# Minibinder edits against the divalent cation tolerance protein

An arginine stood out on one helix of the target, the divalent cation tolerance protein: in the starting complex, two aspartates and a histidine of a 64-residue minibinder gathered around it. All structures and binding outcomes here were computed, not measured.

Target sequence: MIVLVETTASSRDEAERIARLCVERGLAACANIDEVRSIYRWQGEMQEETEFRILLKTARESLDALSALIRTNHSYEEPAILALEVCGGSPSFLAWVKENSRGEGG

Starting binder: RRARENAERQRLAKEAAREYDEKYHGKGVSDREIGLKLAPVYRAAEEMDDEGFRRFLEEFRRSQ

Folding the sequences together gives this model.
């Protein structure tokens, strides 16, 4: 099974660094990055800022390892990391994601 | 993004994770296996109190 993993970073450079690392370590098959506006409440105050979303495609079996890699290499102390199950897609693409997210490097 | 009462535990978890990754990455251990070993460290930082987590980390480091 494939999952989409989302996290956000405060700069494009950091988002690219994290995404590149995740793909290089084979813990995600690919990553998409886009600029987003984040709106949230923090310590009773409304916050609005530009962030950079990283969307990673990986095998379910690699989810916990991918999450650990992101947390270890993220400048935030507690980055937002969410996983969404993929209920379907083109078979060849799903197979490609699975093959390319096996944690190459060992 | 939430600096909470567990911020120190998260900092300590990240420090331990960096040490572990540096020790084992590229040394015949797969990157998935490294990450699976580290996932419980982050879970413990979230779930345990400060004292429990400190003991967990001592055990984690001793077992390396």
């Amino acid at each position: 099974m494939i999952v989409l993993v989302e996290t956000t970073a405060s700069s494009r450079d950091e988002a690219e660094r994290i995404a590149r690392l995740c793909v290089e370590r084979g813990l995600a098959a690919c990553a998409n990055i886009d600029e987003v506006r984040s709106i949230y409440r923090w310590q009773g105050e409304m916050q609005e800022e530009t962030e950079f979303r990283i969307l990673l495609k990986t095998a379910r079996e690699s989810l916990d390892a991918l999450s650990a890699l992101i947390r270890t290499n993220h400048s935030y102390e507690e980055p937002a990391i969410l996983a969404l199950e993929v209920c379907g897609g083109s078979p060849s693409f799903l197979a490609w994601v699975k093959e390319n997210s096996r944690g190459e490097g060992g | 993004r939430r600096a909470r009462e567990n911020a120190e535990r998260q900092r300590l978890a990240k420090e331990a994770a960096r040490e572990y990754d540096e020790k084992y990455h590229g040394k015949g251990v797969s990157d998935r296996e490294i990450g699976l070993k580290l996932a419980p460290v982050y879970r413990a930082a979230e779930e345990m109190d400060d004292e429990g987590f400190r003991r967990f980390l001592e055990e984690f480091r001793r077992s390396q």

## The target helix around Thr72

The first mutant combined D21M and Y42W, and predicted affinity fell far below that of the starting design, the initial incumbent (the best design so far). Binder Asp21, on helix 1, had formed a salt bridge with target Arg25. Binder Tyr42, on helix 2, had rested against target Ala68 and Arg71 and hydrogen-bonded to Thr72. The mutant could not be placed reliably, so lost charge and added bulk both remained suspects.

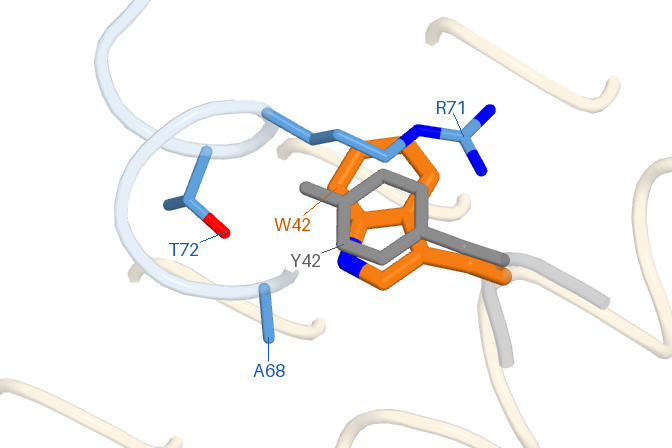
Y42W beside target Ala68, Arg71 and Thr72, with the old side chain gray, the new one orange and target residues blue. Only one of the repeated predictions is pictured each time, with dashes for its possible hydrogen bonds; the discussion ignores those that don't recur across predictions.

For the A7L and R18L mutant, computed affinity held steady. On binder helix 1, Leu7 lay against target Glu77, which alanine had only grazed, while Leu18 traded a hydrogen bond to the target Thr72 backbone for packing. Neither edit was retained.

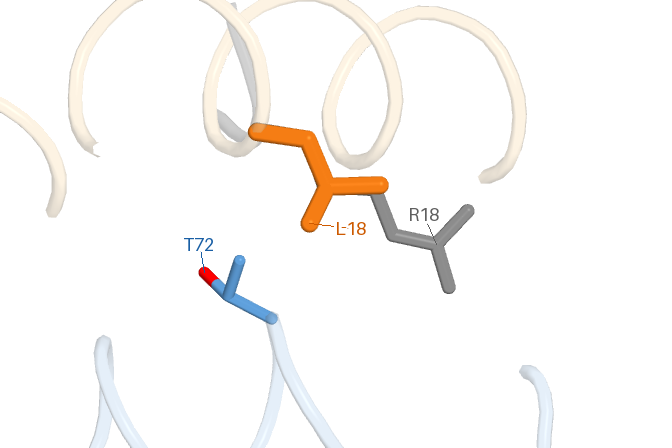
R18L beside target Thr72.

## Target Arg25 and the charged patch around Glu77

The V29I and D31R mutant was expected to bind far more weakly than the incumbent. Binder loop residue Val29 had lacked a lasting contact, but Asp31, on helix 2, had paired with target Arg25 and touched Leu27. Placing arginine beside arginine plausibly caused repulsion, although no dependable pose emerged to check this.

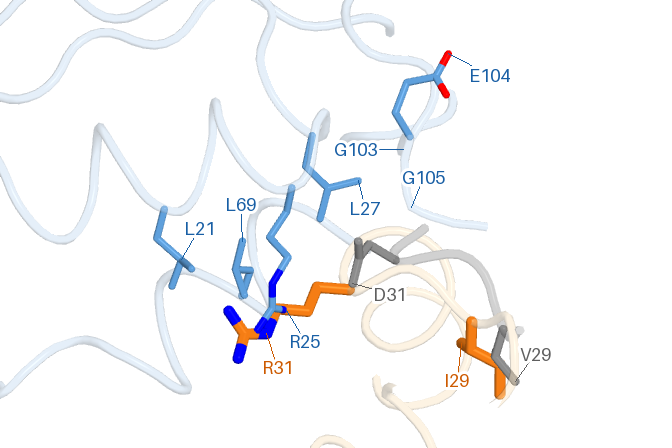
D31R and V29I laid onto the earlier design's pose, near target Arg25, Leu27 and Gly103 to Gly105.

With A7L and E46D, predicted affinity rose, and this mutant became the incumbent. Binder Leu7 again met target Glu77. The shorter Asp46, on binder helix 2, kept both the salt bridge to target Arg71 and the proximity to like-charged Glu78. Binder Leu36 also gained contact with target Ala65. Neither edit could be credited alone.

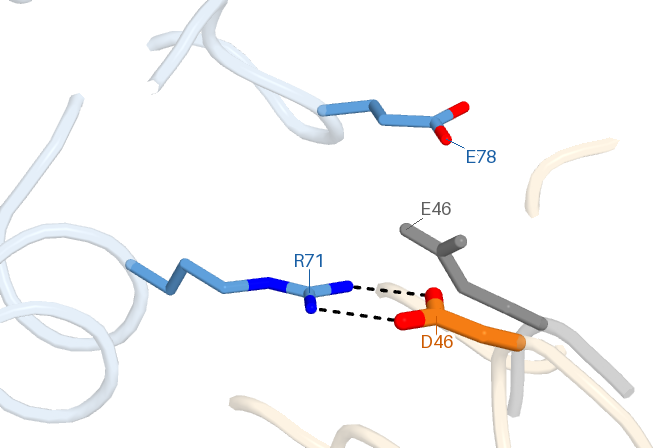
E46D with target Arg71 and Glu78.

For E5R with K14R, modelled affinity stayed level, leaving the incumbent in place. Binder loop position 5 made no lasting contact either way. On helix 1, Lys14 had touched target Thr72 and hydrogen-bonded to the His74 backbone; arginine bonded to the backbones of Arg71 and His74 and leaned on Glu77. Binder Arg4 lost a salt bridge with target Glu78, perhaps offsetting any gain.

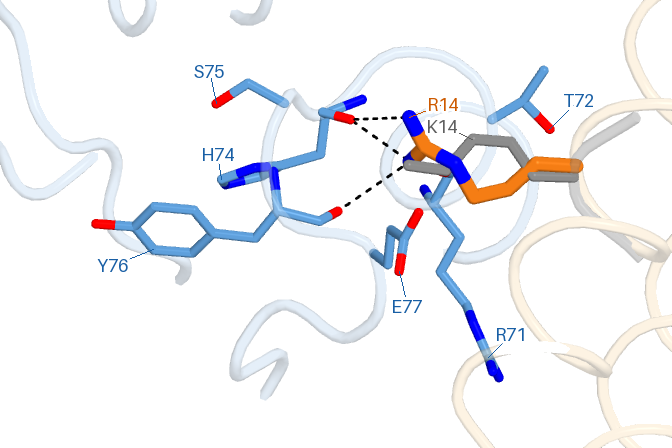
K14R with target Arg71, Thr72, His74 and Glu77.

## Binder helix 2 along the target surface

The R4L and L38M mutant was predicted to bind on par with the incumbent and was set aside. Leucine at binder loop position 4 gave up the salt bridge to target Glu78, which instead hydrogen-bonded to binder Asn6. On helix 2, Met38 settled against target Ala68, which leucine had scarcely reached.

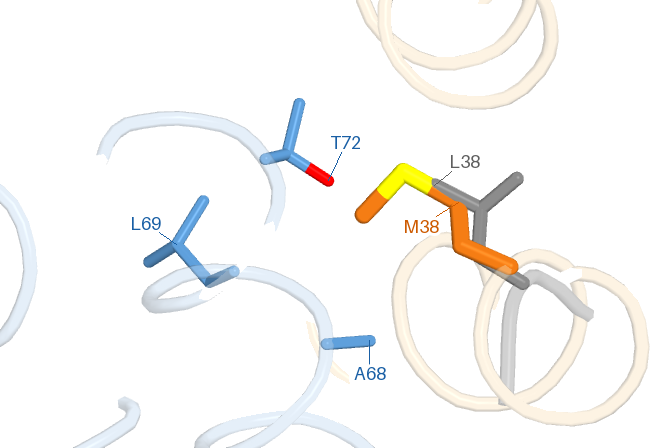
L38M with target Ala68, Leu69 and Thr72.

With D21S and A39L, computed affinity dropped sharply. No reliable pose remained. Serine removed the binder charge facing target Arg25, while leucine enlarged a helix 2 alanine that already brushed target Asp64 and Ala68. Lost attraction, crowding or both could have been responsible.

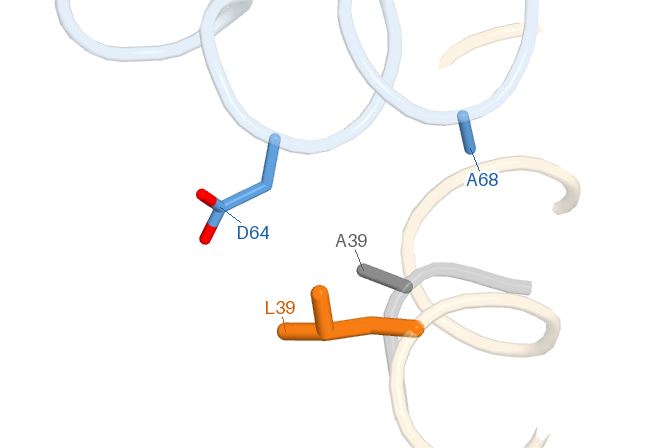
A39L with target Asp64 and Ala68.

For Q10L, D31N and Y42F together, predicted affinity improved, and all three edits were carried forward. On binder helix 1, Leu10 exchanged a hydrogen bond with target Arg71 for packing against Glu77 and Glu78. Binder Asn31 surrendered the salt bridge with target Arg25 but hydrogen-bonded to the backbones of Arg25 and Gly105; unlike a carboxylate, its amide can donate to carbonyls. Binder Phe42 lost tyrosine's hydrogen bonds yet covered target Ala68, Arg71 and Thr72. The individual contributions were unresolved.

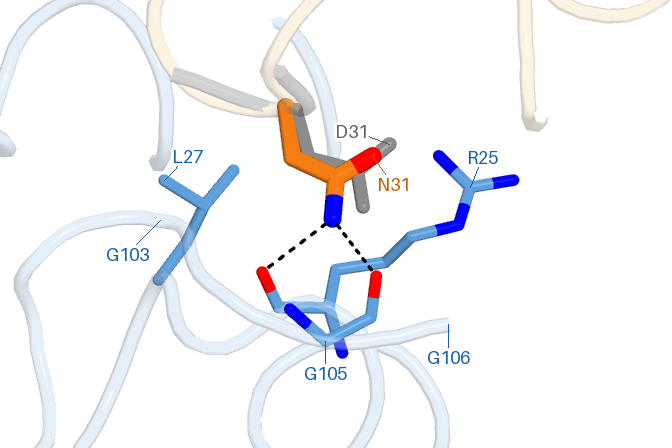
D31N with target Arg25, Leu27, Gly103, Gly105 and Gly106.

The N6T and F42M mutant was expected to bind much more weakly than the new incumbent. Binder Met42 held only target Arg71, losing Ala68 and Thr72, whereas loop residue Asn6 had merely skimmed target Glu78. Loss of the broad, flat ring therefore seemed the likelier cause.

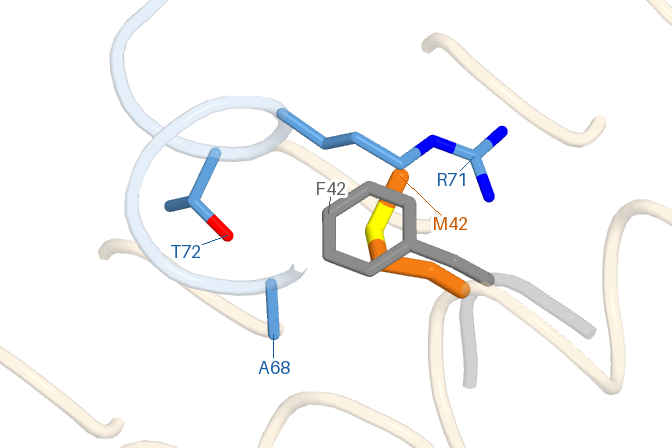
F42M with target Ala68, Arg71 and Thr72.

## The target's C-terminal tail and neighboring helices

With the reversions L7A and N31D, modelled affinity was lowered. Binder Ala7 hardly reached target Glu77. Binder Asp31 recovered its salt bridge with target Arg25 but lacked asparagine's hydrogen bonds to the Arg25 and Gly105 backbones. The restored charge pair apparently did not make up for the combined losses.

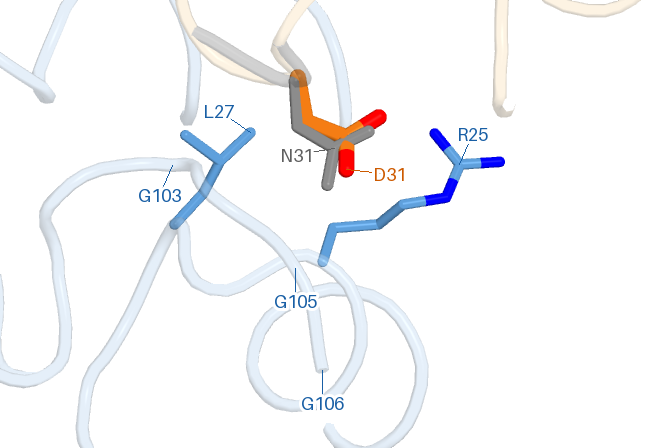
N31D with target Arg25, Leu27, Gly103, Gly105 and Gly106.

For A17R, G35V and D46H, predicted affinity declined steeply, and the binding pose became uncertain. Binder Ala17, on helix 1, had sat against target Thr72, and Gly35, on helix 2, had lain near target Asp64, Ala65 and Ala68. Larger side chains may not have fitted, and histidine also removed the negative charge facing target Arg71.

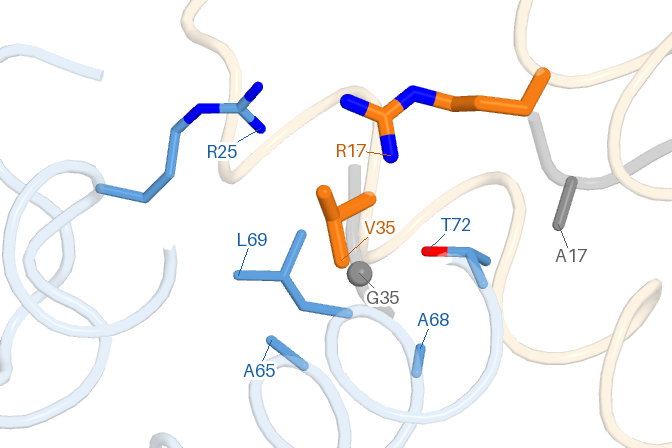
G35V and A17R with target Arg25, Ala65, Ala68, Leu69 and Thr72.

The N31L and F42L mutant was computed to bind far more weakly than the incumbent. It had no trustworthy pose to inspect. Leucine could supply neither the amide that binder Asn31 had offered to the target backbone nor the ring that binder Phe42 had spread over the target helix, and either loss might have mattered.

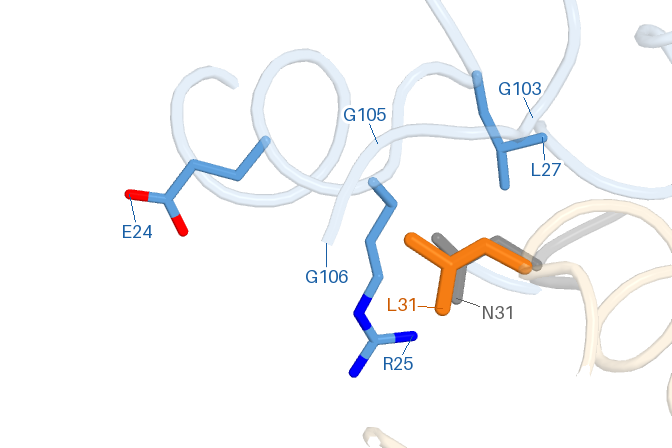
N31L with target Arg25, Leu27, Gly103 and Gly105.

## Binder helix 1 and its flanking loops

With R2K and L10A, predicted affinity was essentially unchanged, and the incumbent stayed. Binder loop position 2 only grazed the target before and after. Binder Ala10 still touched target Glu77 and Glu78, suggesting that leucine's bulk was dispensable there.

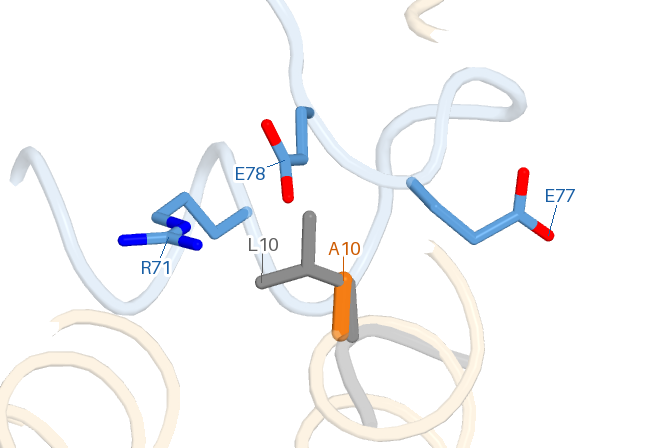
L10A with target Arg71, Glu77 and Glu78.

For H25L with P40E, computed affinity improved, making this mutant the incumbent. In the binder loop, Leu25 stayed against target Arg25 but lost histidine's hydrogen bonds to Arg25 and Gly106. Nearby, binder Ser30 met target Glu104, and binder Asn31 added a main-chain hydrogen bond with target Gly105. Binder position 40 made no lasting target contact in either form, though replacing proline may have steadied helix 2. Either edit could have driven the gain.

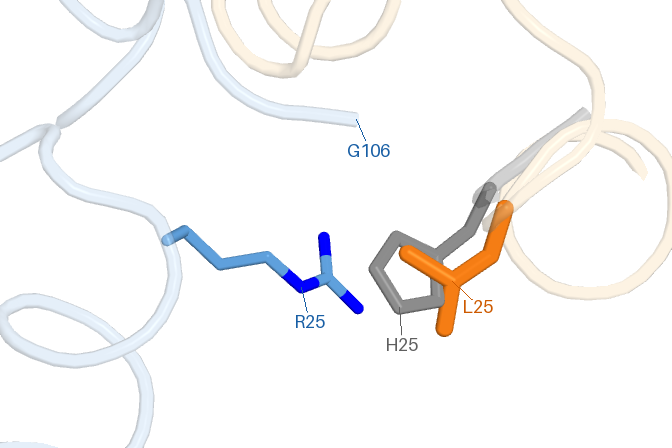
H25L with target Arg25 and Gly106.

The L10D and D21N mutant was predicted to bind much more weakly than the incumbent. Binder Leu10 had rested on target Glu78; aspartate formed a salt bridge with Arg71 but brought negative charge against Glu77. Binder Asn21 reduced the salt bridge with target Arg25 to a hydrogen bond, and binder Lys14 lost its own salt bridge with target Glu77. Poorer charge matching was a plausible explanation.

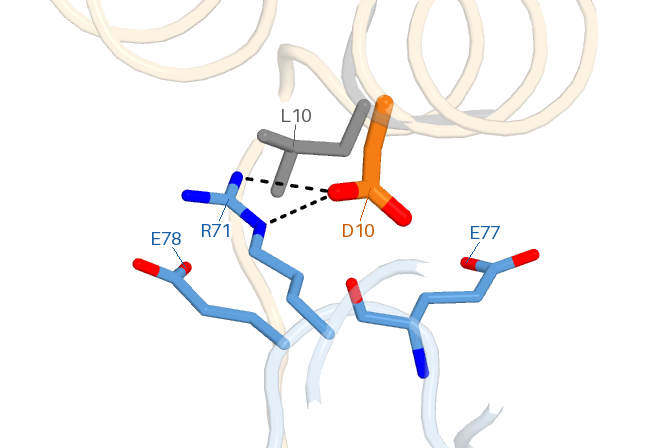
L10D with target Arg71, Glu77 and Glu78.

With R4M, L10V and D21E, modelled affinity fell below the incumbent's. Binder position 4 had no stable contact either way, Val10 only brushed target Arg71, Glu77 and Glu78, and binder Glu21 kept the bridge to target Arg25. Since alanine had been tolerated at position 10, smaller size alone was an unlikely cause. Valine's poor helix preference or glutamate's extra length might have contributed.

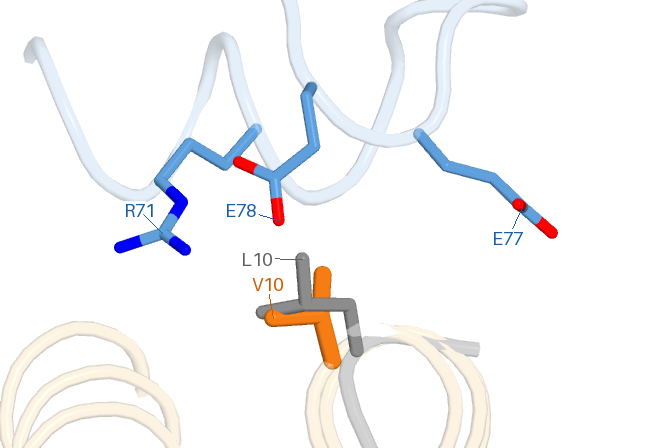
L10V with target Arg71, Glu77 and Glu78.

## The whole interface

The best design overall carried A7L, Q10L, H25L, D31N, P40E, Y42F and E46D. It was predicted to bind far better than the starting design, with a confidently modelled interface.

Final binder: RRARENLERLRLAKEAAREYDEKYLGKGVSNREIGLKLAEVFRAADEMDDEGFRRFLEEFRRSQ

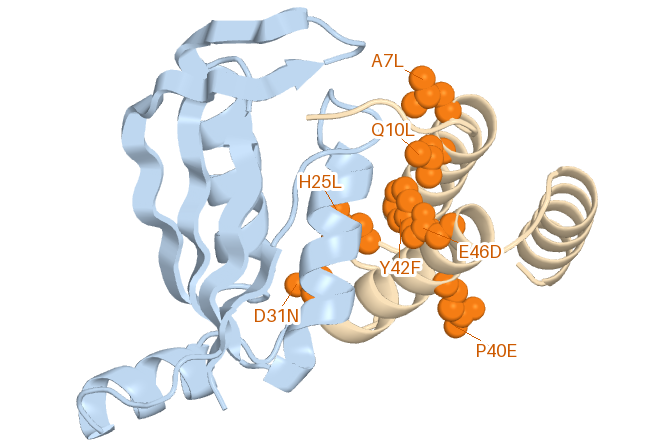
The final complex, with the target pale blue, the binder pale orange and side chains that differ from the start as orange spheres.

The predictions favored a binder that covered target Ala68, Arg71 and Thr72 with phenylalanine at position 42, and met target Arg25 and Arg71 with aspartates at 21 and 46. They also favored asparagine at binder position 31 for hydrogen bonds to the target backbone, leucines at 7 and 25 for packing, leucine or alanine at 10, and a long basic side chain at 14.

Because the edits came in groups, the warnings were inferences too. Predicted binding suffered in mutants that neutralized binder position 21, enlarged the small residues at 17, 35 or 39, or put aspartate or valine at 10. It also suffered in those with arginine or leucine at 31, or with tryptophan, methionine or leucine at 42.